# Design review: a minibinder for eIF3 subunit K

The site on eukaryotic translation initiation factor 3 subunit K posed a problem of mixed chemistry. Aromatic and aliphatic side chains lay among basic residues and exposed backbone groups, so a binder had to cover greasy surface without depriving the polar groups beside it of partners.

Target sequence: MAEAMRATVASLLKGIDRYNPDNLTTLEQYVKMQVDENTYDLEANLAVLKLYQFNPGNYNESVAIYILLKGLTNLPHTDFNLCHCFLSAKNLSSEEVQKVFFLADLLEKCQFKTFWSYWQSLSDDLPHMVYDIVGFEDSIRKYICHVIGIGYDTISRKVFTELLGCIPEMQLNQWIAKYGWKLIDSDTIFIAVQEENIKTKNIKETITLENVAAIMTMASKGQLVPPVAPQ

Starting design, an 86-residue minibinder: SRIAELIAELRAFKAALDRGEEVDLEEIFDAGLELRVLAKAAYLASGEPAEERRFDFEVPAGSKDNPNGKSWSFQVEALVPLEALN

Here is the predicted structure of the unmutated complex.
């Protein structure tokens, strides 16, 4: 469904009609298809946010939050921060949007245990949106494994389990096998060096971060307010 | 400042459209997006005082940019710190 619609949406985005609010319902439906089918189209999602900028009365916060959360599924790419650029100060003042930005900040600071704890506490505030996004948690686990692959030579099995959100042993073993990592003993995992990925990531991340660093500085100063903790 | 230049550009585009002159809508959208990004960054850096700036535009049915569609409209709105206008 989402893949069949991609060509239609791409055609719509080529001209001035990408700014015509009559197309907003179609584009918002496409966002929901991405959520339901674990697909991702940043260009289309940015077009929705731009339409909200030029038509503030049509702003749909639920769709904006889906777009932001989908941006997080593509970490370590800076898609989330780019989406931030297309939200007004008024949009950003929303308590619900601020909670999403707090999640993003935890992930960017690699505070993964705190991320999972806060993610679990959201059941009262954003439960349906969080669980509606097919494949969200595993996209975050992929990012966590990427970070571990850069930062560790070895990691304890217990710590790795906690960083992935306390997943069952069978799932943990699947993640270990996926990256070619090895159990040295029952408690220690050897992290295989991904030399080509490390070199490629460093070059791309440096160039990308330079371009986005100005946007992130503009976006993050004074706007990241920790949400009221669930009490 | 670049923010002041963009506001002047949007004002000029609006005046031209009000006179019935042809204007490149892509330039209006580009200016609007840039203004919002820069104004938001300036507002986040300083906070106060700021002023809301708003321009309302219309794309008529049958115009060169909308030959077969219904009339539609859009607005460019930004919260601009007063310090950024200099």
């Amino acid at each position: 469904m989402a893949e069949a619609m991609r060509a239609t949406v791409a055609s719509l985005l080529k001209g001035i009609d990408r700014y015509n609010p009559d197309n907003l319902t179609t584009l918002e439906q496409y966002v929901k298809m991405q959520v339901d089918e674990n697909t991702y189209d940043l260009e289309a999602n940015l077009a929705v946010l731009k339409l909200y900028q030029f038509n503030p009365g049509n702003y749909n916060e639920s769709v904006a939050i889906y777009i932001l959360l989908k941006g997080l599924t593509n970490l370590p790419h800076t898609d989330f921060n780019l989406c931030h650029c297309f939200l007004s100060a008024k949009n950003l003042s929303s308590e619900e949007v601020q909670k999403v930005f707090f999640l993003a900040d935890l992930l960017e600071k690699c505070q993964f245990k705190t991320f999972w704890s806060y993610w679990q506490s959201l059941s009262d505030d954003l439960p349906h949106m969080v669980y509606d996004i097919v494949g969200f948690e595993d996209s975050i686990r992929k990012y966590i494994c990427h970070v571990i692959g850069i930062g560790y030579d070895t990691i304890s099995r217990k710590v790795f389990t906690e960083l992935l959100g306390c997943i069952p042993e069978m799932q943990l073993n699947q993640w270990i096998a996926k990256y070619g990592w090895k159990l040295i003993d029952s408690d220690t995992i050897f992290i295989a060096v991904q030399e080509e990925n490390i070199k490629t990531k460093n070059i791309k991340e440096t160039i990308t971060l330079e371009n986005v660093a100005a946007i992130m500085t503009m976006a993050s100063k004074g706007q990241l307010v920790p949400p009221v903790a669930p009490q | 400042s670049r923010i002041a230049e963009l506001i002047a550009e949007l004002r000029a585009f609006k005046a031209a459209l009000d006179r019935g002159e042809e204007v490149d809508l892509e330039e209006i959208f580009d200016a609007g997006l840039e203004l919002r990004v820069l104004a938001k960054a300036a507002y986040l850096a300083s906070g106060e005082p700021a002023e809301e700036r708003r321009f309302d535009f219309e794309v008529p049915a049958g115009s060169k940019d909308n030959p077969n569609g219904k009339s539609w409209s859009f607005q460019v709105e930004a919260l601009v710190p007063l310090e950024a206008l200099n």

Nothing was tested at the bench; all structures and effects on binding were predicted by a model.

On the binder's second helix, Leu25, Phe29 and Leu33 lay across target Ile16, Tyr19, Lys50, Phe54 and Phe86. Binder Glu26 formed a salt bridge with target Arg18, while binder Arg36 and Lys40 hydrogen-bonded to the target's backbone. The binder's second strand contributed Trp72, Phe74, Gln75 and Val76. This design was the first baseline, and each round edited the baseline then in place.

## Round 1: L25R

L25R put arginine in place of a helix leucine that rested against target Ile16. Per the model, the edit probably impaired recognition of the target severely, and it was dropped.

No reliable placement of the binder emerged. A likely explanation was that the charged guanidinium group made a poor partner for the hydrocarbon side chain of isoleucine.

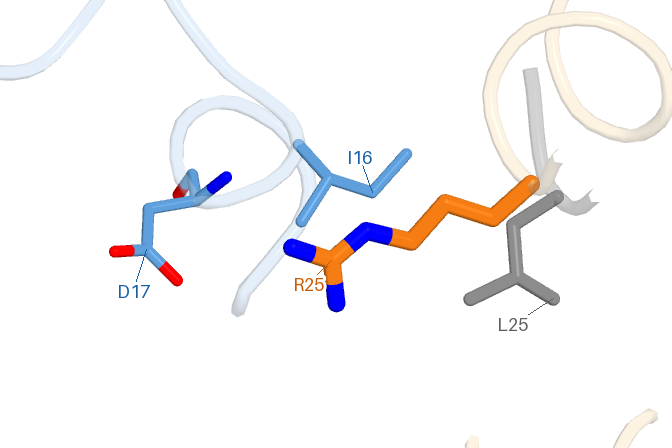
L25R is laid onto the earlier design's pose, with the old side chain gray, the new one orange, and target Ile16 and Asp17 blue. Throughout, dashed lines are the polar contacts of just the one model drawn; the text goes by what most predictions agree on, which may be fewer bonds.

## Round 2: F29V and L44T

F29V shrank a residue that touched target Ile16, Tyr19 and Phe54, and L44T changed one that only grazed target Ala219 and Gln223. The variant showed far poorer predicted binding, so the baseline stood.

The model could not settle on a complex. Valine probably could not fill the space left by the phenyl ring, although the two edits were not tested separately.

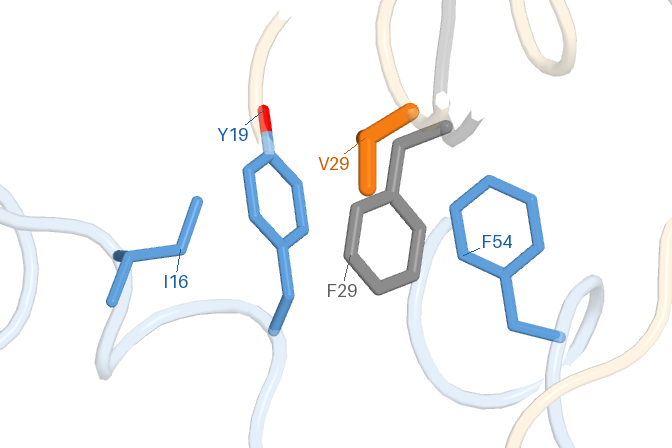
F29V is shown with target Ile16, Tyr19 and Phe54.

## Round 3: L33F and Q75E

L33F enlarged the leucine lying against target Lys50, Phe54 and Phe86. Q75E put a charge on a strand residue that touched target Pro56 and shared a backbone hydrogen bond with target Phe54. If both edits were made, binding would be expected to suffer, and neither was kept.

Binder Phe33 still met target Lys50 and Phe86 but traded Phe54 for Gln53, while binder Glu75 retained glutamine's contacts. The rigid ring may have fitted less well than leucine, though the new charge could also have contributed.

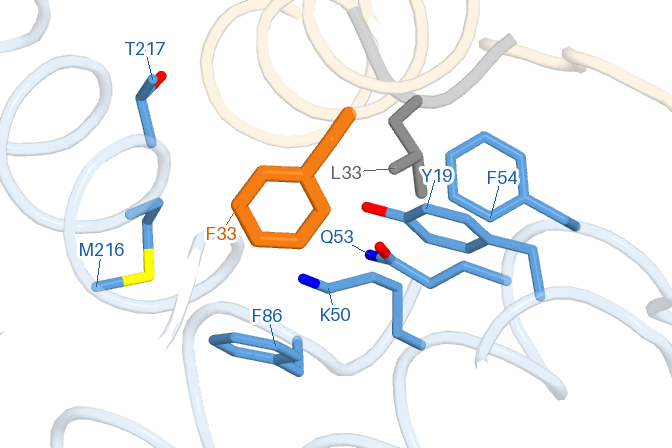
L33F is shown among target residues including Lys50, Gln53, Phe54 and Phe86.

## Round 4: G32V and L33E

G32V added a side chain where glycine had only brushed target Phe54, and L33E placed an acid where leucine met target Lys50, Phe54 and Phe86. For this pair, the predicted consequence was much worse binding, and the baseline was retained.

The binder's position became uncertain. Valine may have crowded the neighbouring target ring, and glutamate may have been costly to bury.

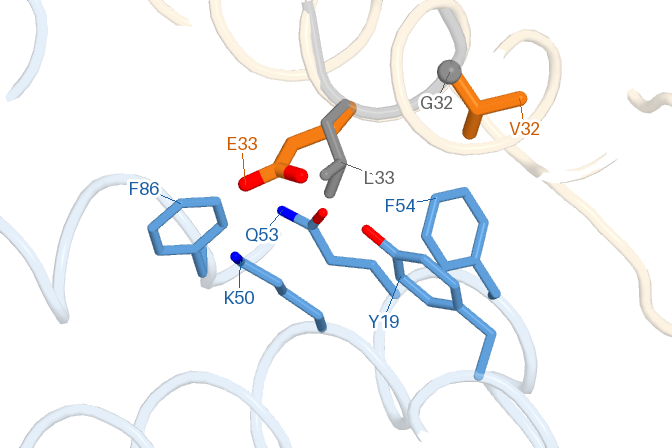
G32V and L33E are laid onto the earlier design's pose beside target Tyr19, Lys50, Gln53, Phe54 and Phe86.

## Round 5: L33E

L33E alone replaced the leucine touching target Lys50, Phe54 and Phe86. By the prediction it was likely a setback, and it was discarded.

Binder Glu33 gained a salt bridge with target Lys50 and a hydrogen bond to target Tyr19, but lost target Phe86. The binder shifted, and its Lys40 lost a hydrogen bond to the backbone of target Leu87. The new polar bonds apparently did not repay the lost packing and the cost of stripping water from a carboxylate. The steeper decline in round 4 suggested that G32V had added harm there.

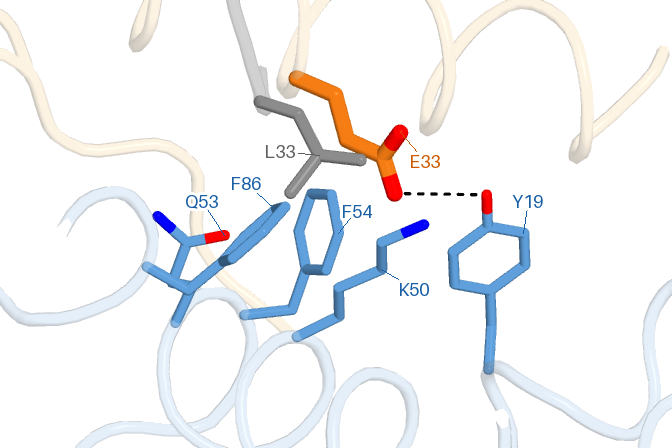
L33E is shown with target Tyr19, Lys50, Gln53, Phe54 and Phe86.

## Round 6: R53V

R53V changed an arginine on the binder's first strand that had no lasting contact with the target. With R53V, the modelled complex seemed more tightly bound, and the edit entered the baseline.

Valine made no lasting contact either, so the interface did not explain the gain. Beta-branched residues favor strands, and this one may have steadied the binder's fold.

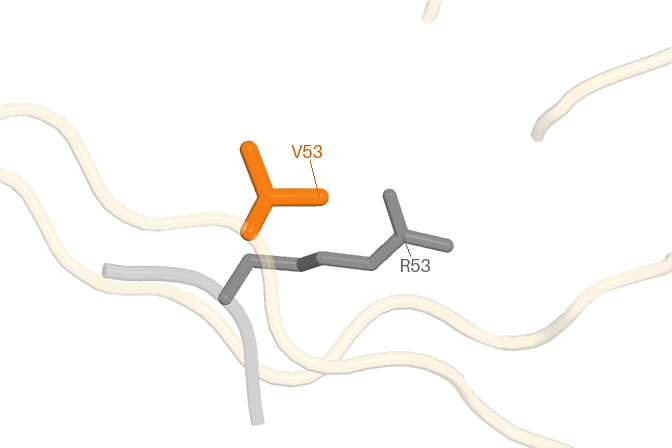
R53V is shown with no target residue near enough to draw.

## Round 7: S73T

S73T added a methyl group to a strand serine that lightly touched target Pro21 and Asn55. Per the model, it probably left recognition of the target about the same, and serine stayed.

Threonine skimmed the same residues, and binder Lys40 picked up a contact with target Ser88. The extra methyl presumably found little to cover.

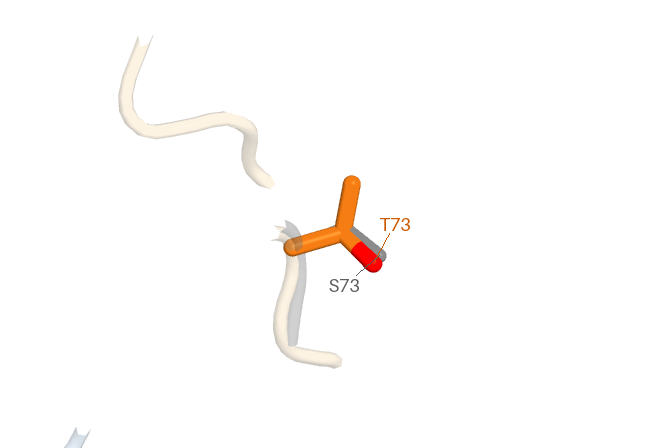
S73T is shown without target residues, none being close enough.

## Round 8: W72H

W72H put a smaller, more polar ring in place of the tryptophan spanning target Tyr19, Asn20 and Pro21. The variant showed much poorer computed binding and was set aside.

Histidine reached only target Pro21. As the binder shifted, its Asp30 formed a salt bridge with target Arg18, but its Leu25 left target Ile16 and its Arg36 lost the bond to the backbone of target Gln53. The broad indole probably helped hold the whole binder in register.

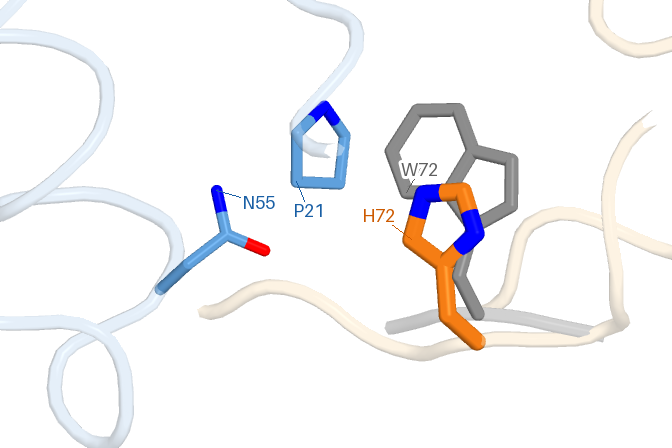
W72H is shown with target Pro21 and Asn55, the old binder laid onto the new pose.

## Round 9: L25P and L33I

L25P replaced the leucine on target Ile16, and L33I reshaped the one on target Lys50, Phe54 and Phe86. If these edits were made, binding would be badly compromised according to the model, so both leucines remained.

Proline still touched target Ile16, while isoleucine exchanged target Phe86 for Tyr19. Proline lacks a backbone NH and isoleucine branches close to the backbone, so either could have disturbed how the helix sat.

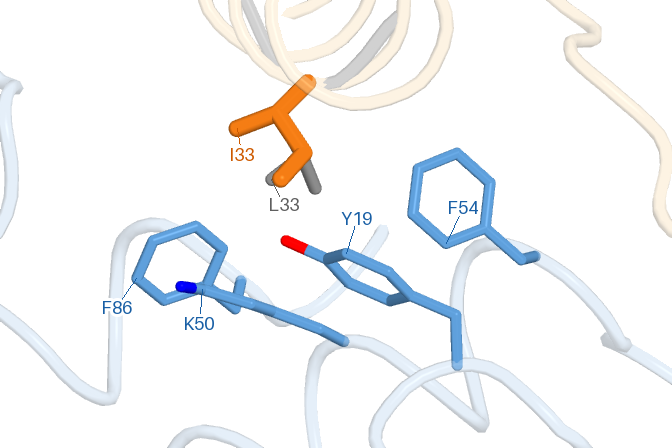
L33I is shown with target Tyr19, Lys50, Phe54 and Phe86, the old binder laid onto the new pose.

## Round 10: W72Q

W72Q substituted a flexible amide for the indole covering target Tyr19, Asn20 and Pro21. Its predicted consequence was a large loss of binding, and the baseline was unchanged.

Glutamine merely grazed target Pro21, and the binder moved. Its Asp30 bonded to target Arg18 and Tyr19, while its Arg36 again lost the backbone of target Gln53. As with histidine, polar contacts gained elsewhere seemed unable to replace the broad ring.

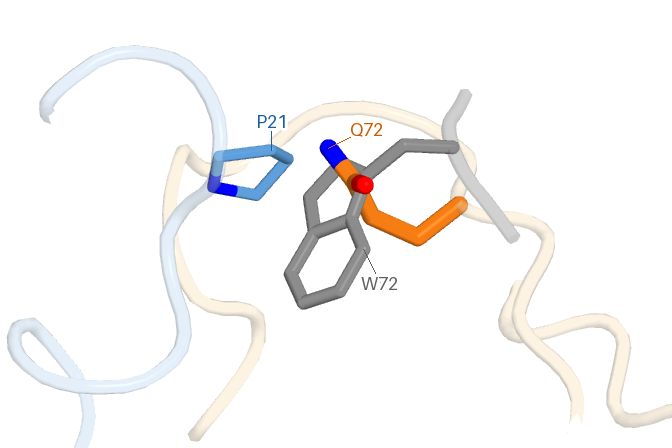
W72Q is shown with target Pro21, the old binder laid onto the new pose.

## Round 11: F29W

F29W enlarged the ring seated among target Ile16, Tyr19 and Phe54. In the model it was likely a major setback, and phenylalanine was retained.

Tryptophan touched the same residues. Binder Glu26 lost contact with target Ile16, while binder Arg36 gained a hydrogen bond to target Gln53 and binder Val37 reached target Val212. These changes did not readily explain so large a decline, but the indole may have been too bulky to sit well.

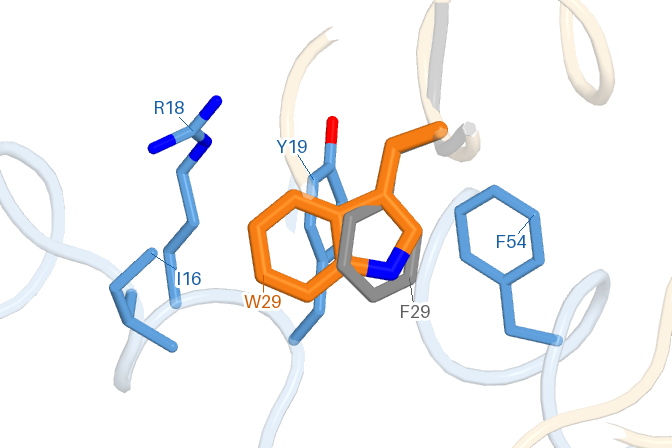
F29W is shown with target Ile16, Arg18, Tyr19 and Phe54, the old binder laid onto the new pose.

## Round 12: I28V and V37I

I28V trimmed a helix residue with no persistent target contact, and V37I lengthened one that just reached target Cys85. With both edits, the predicted complex seemed more tightly bound, and they joined R53V in the baseline.

Binder Val28 stayed off the interface. Binder Ile37 nestled against target Phe86 and Ala213, and binder Lys40 gained contact with target Ser88. The added carbon plausibly filled a hydrophobic gap, but neither edit could be credited alone.

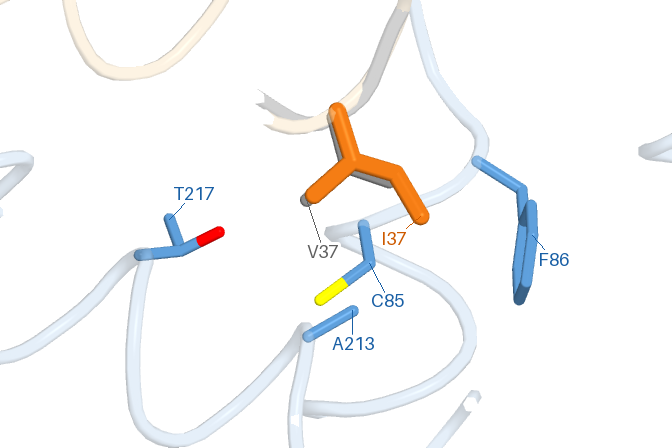
V37I is shown with target Cys85, Phe86, Ala213 and Thr217, the old binder laid onto the new pose.

## Round 13: W72S

W72S left a small hydroxyl side chain where tryptophan lay over target Tyr19, Asn20 and Pro21. Per the model, it probably impaired recognition greatly, and it was not adopted.

No dependable binding arrangement was found. Serine was presumably too small to cover this surface, consistent with the histidine and glutamine results.

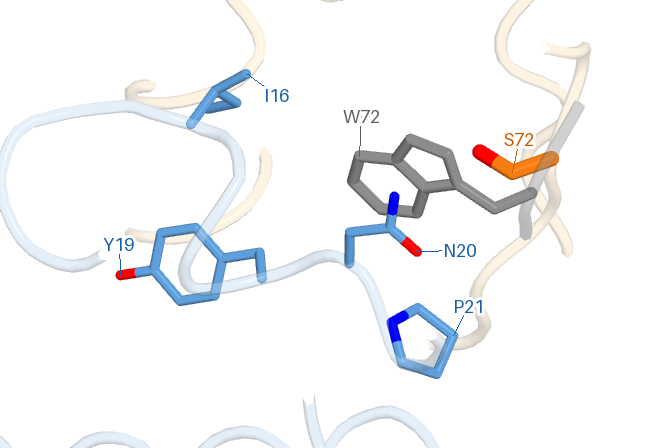
W72S is laid onto the earlier design's pose beside target Ile16, Tyr19, Asn20 and Pro21.

## Round 14: F29H and W72Q

F29H altered the ring touching target Ile16, Tyr19 and Phe54, and W72Q replaced the one touching target Tyr19, Asn20 and Pro21. The variant showed far poorer modelled binding and was dropped.

The model could not place the binder with confidence. W72Q had already been damaging alone, so histidine's share was unknown. Together the edits probably removed much of the nonpolar cover around target Tyr19.

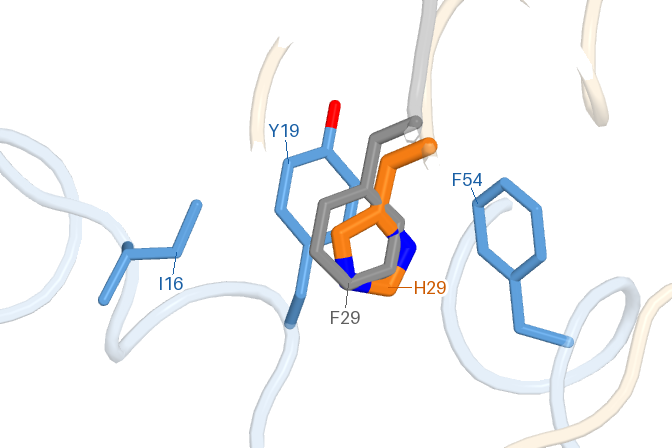
F29H is laid onto the earlier design's pose beside target Ile16, Tyr19 and Phe54.

## Round 15: L25F and Q75M

L25F made the leucine on target Ile16 aromatic, and Q75M replaced the glutamine that touched target Pro56 and bonded to the backbone of target Phe54. If both were made, binding would be expected to weaken, so neither was carried forward.

Both new residues kept their predecessors' contacts, which left the decline unexplained. The hydrogen bond at binder position 75 survived again, as befits a bond made through the main chain.

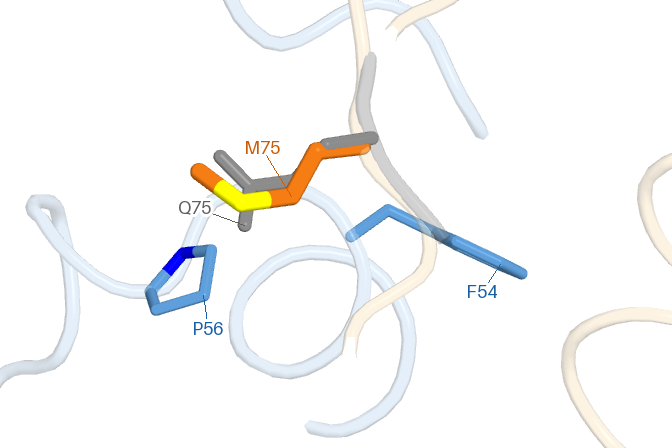
Q75M is shown with target Phe54 and Pro56.

## Round 16: A41E

A41E introduced an acid at a helix alanine that had no sustained contact with the target. Its predicted consequence was improved binding, and it was added to the baseline.

Glutamate formed no sustained contact either, so the cause was unclear. Longer-range electrostatics or an effect on the binder's own helix may have contributed.

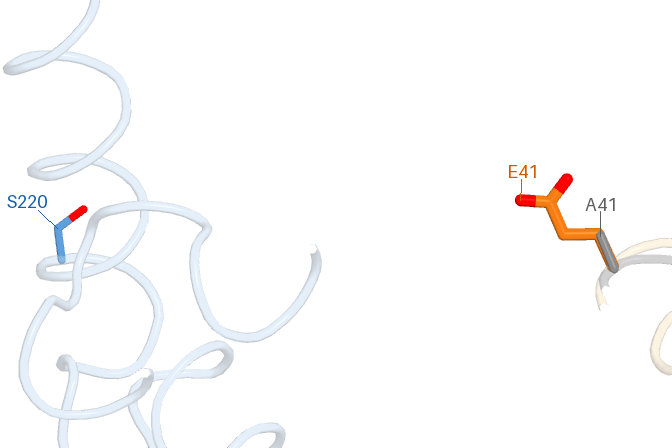
A41E is shown with target Ser220.

## Round 17: V76L

V76L lengthened a strand valine resting on target Phe54. By the model's estimate it was likely a setback, and valine stayed.

Leucine touched the same ring, so the contacts offered no explanation. Valine's compact shape and stronger preference for strands may have suited the position better.

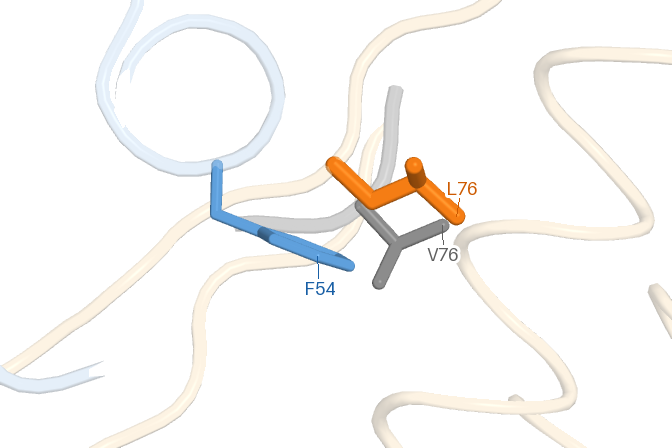
V76L is shown with target Phe54.

## The resulting design

The best design carried I28V, V37I, A41E and R53V. It was predicted to bind far better than the start, with a confidently modelled interface.

Final sequence: SRIAELIAELRAFKAALDRGEEVDLEEVFDAGLELRILAKEAYLASGEPAEEVRFDFEVPAGSKDNPNGKSWSFQVEALVPLEALN

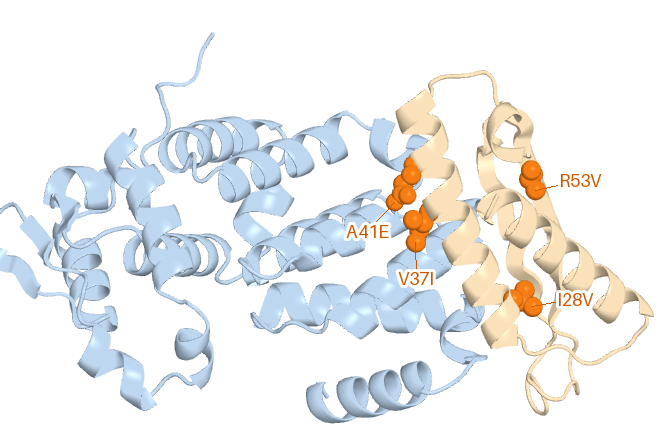
The final complex is shown with the target pale blue, the binder pale orange, and side chains differing from the start as orange spheres.

## What the predictions favored

The predictions favored closely fitted hydrophobic side chains over target Ile16, Tyr19, Phe54 and Phe86. On the binder's helix, that meant leucine at 25 and 33, phenylalanine at 29, and isoleucine at 37, which was tested only alongside Val28. On its strand, that meant tryptophan at 72, spanning target Tyr19 to Pro21, and valine at 76, which met target Phe54 along with the unedited binder Phe74.

Polar contacts framed this core. Binder Glu26 paired with target Arg18, binder Arg36 bonded to target Gln53, and binder Lys40 reached the backbone of target His84 and Leu87, though none of these binder residues was varied. The backbone of binder Gln75 bonded to that of target Phe54.

The predictions argued against charge at binder positions 25 and 33, a smaller polar residue at 72, and extra bulk at 29 or 76, even when new salt bridges or hydrogen bonds appeared. The predicted gains came from leaving the core intact and editing its edge or positions outside the interface.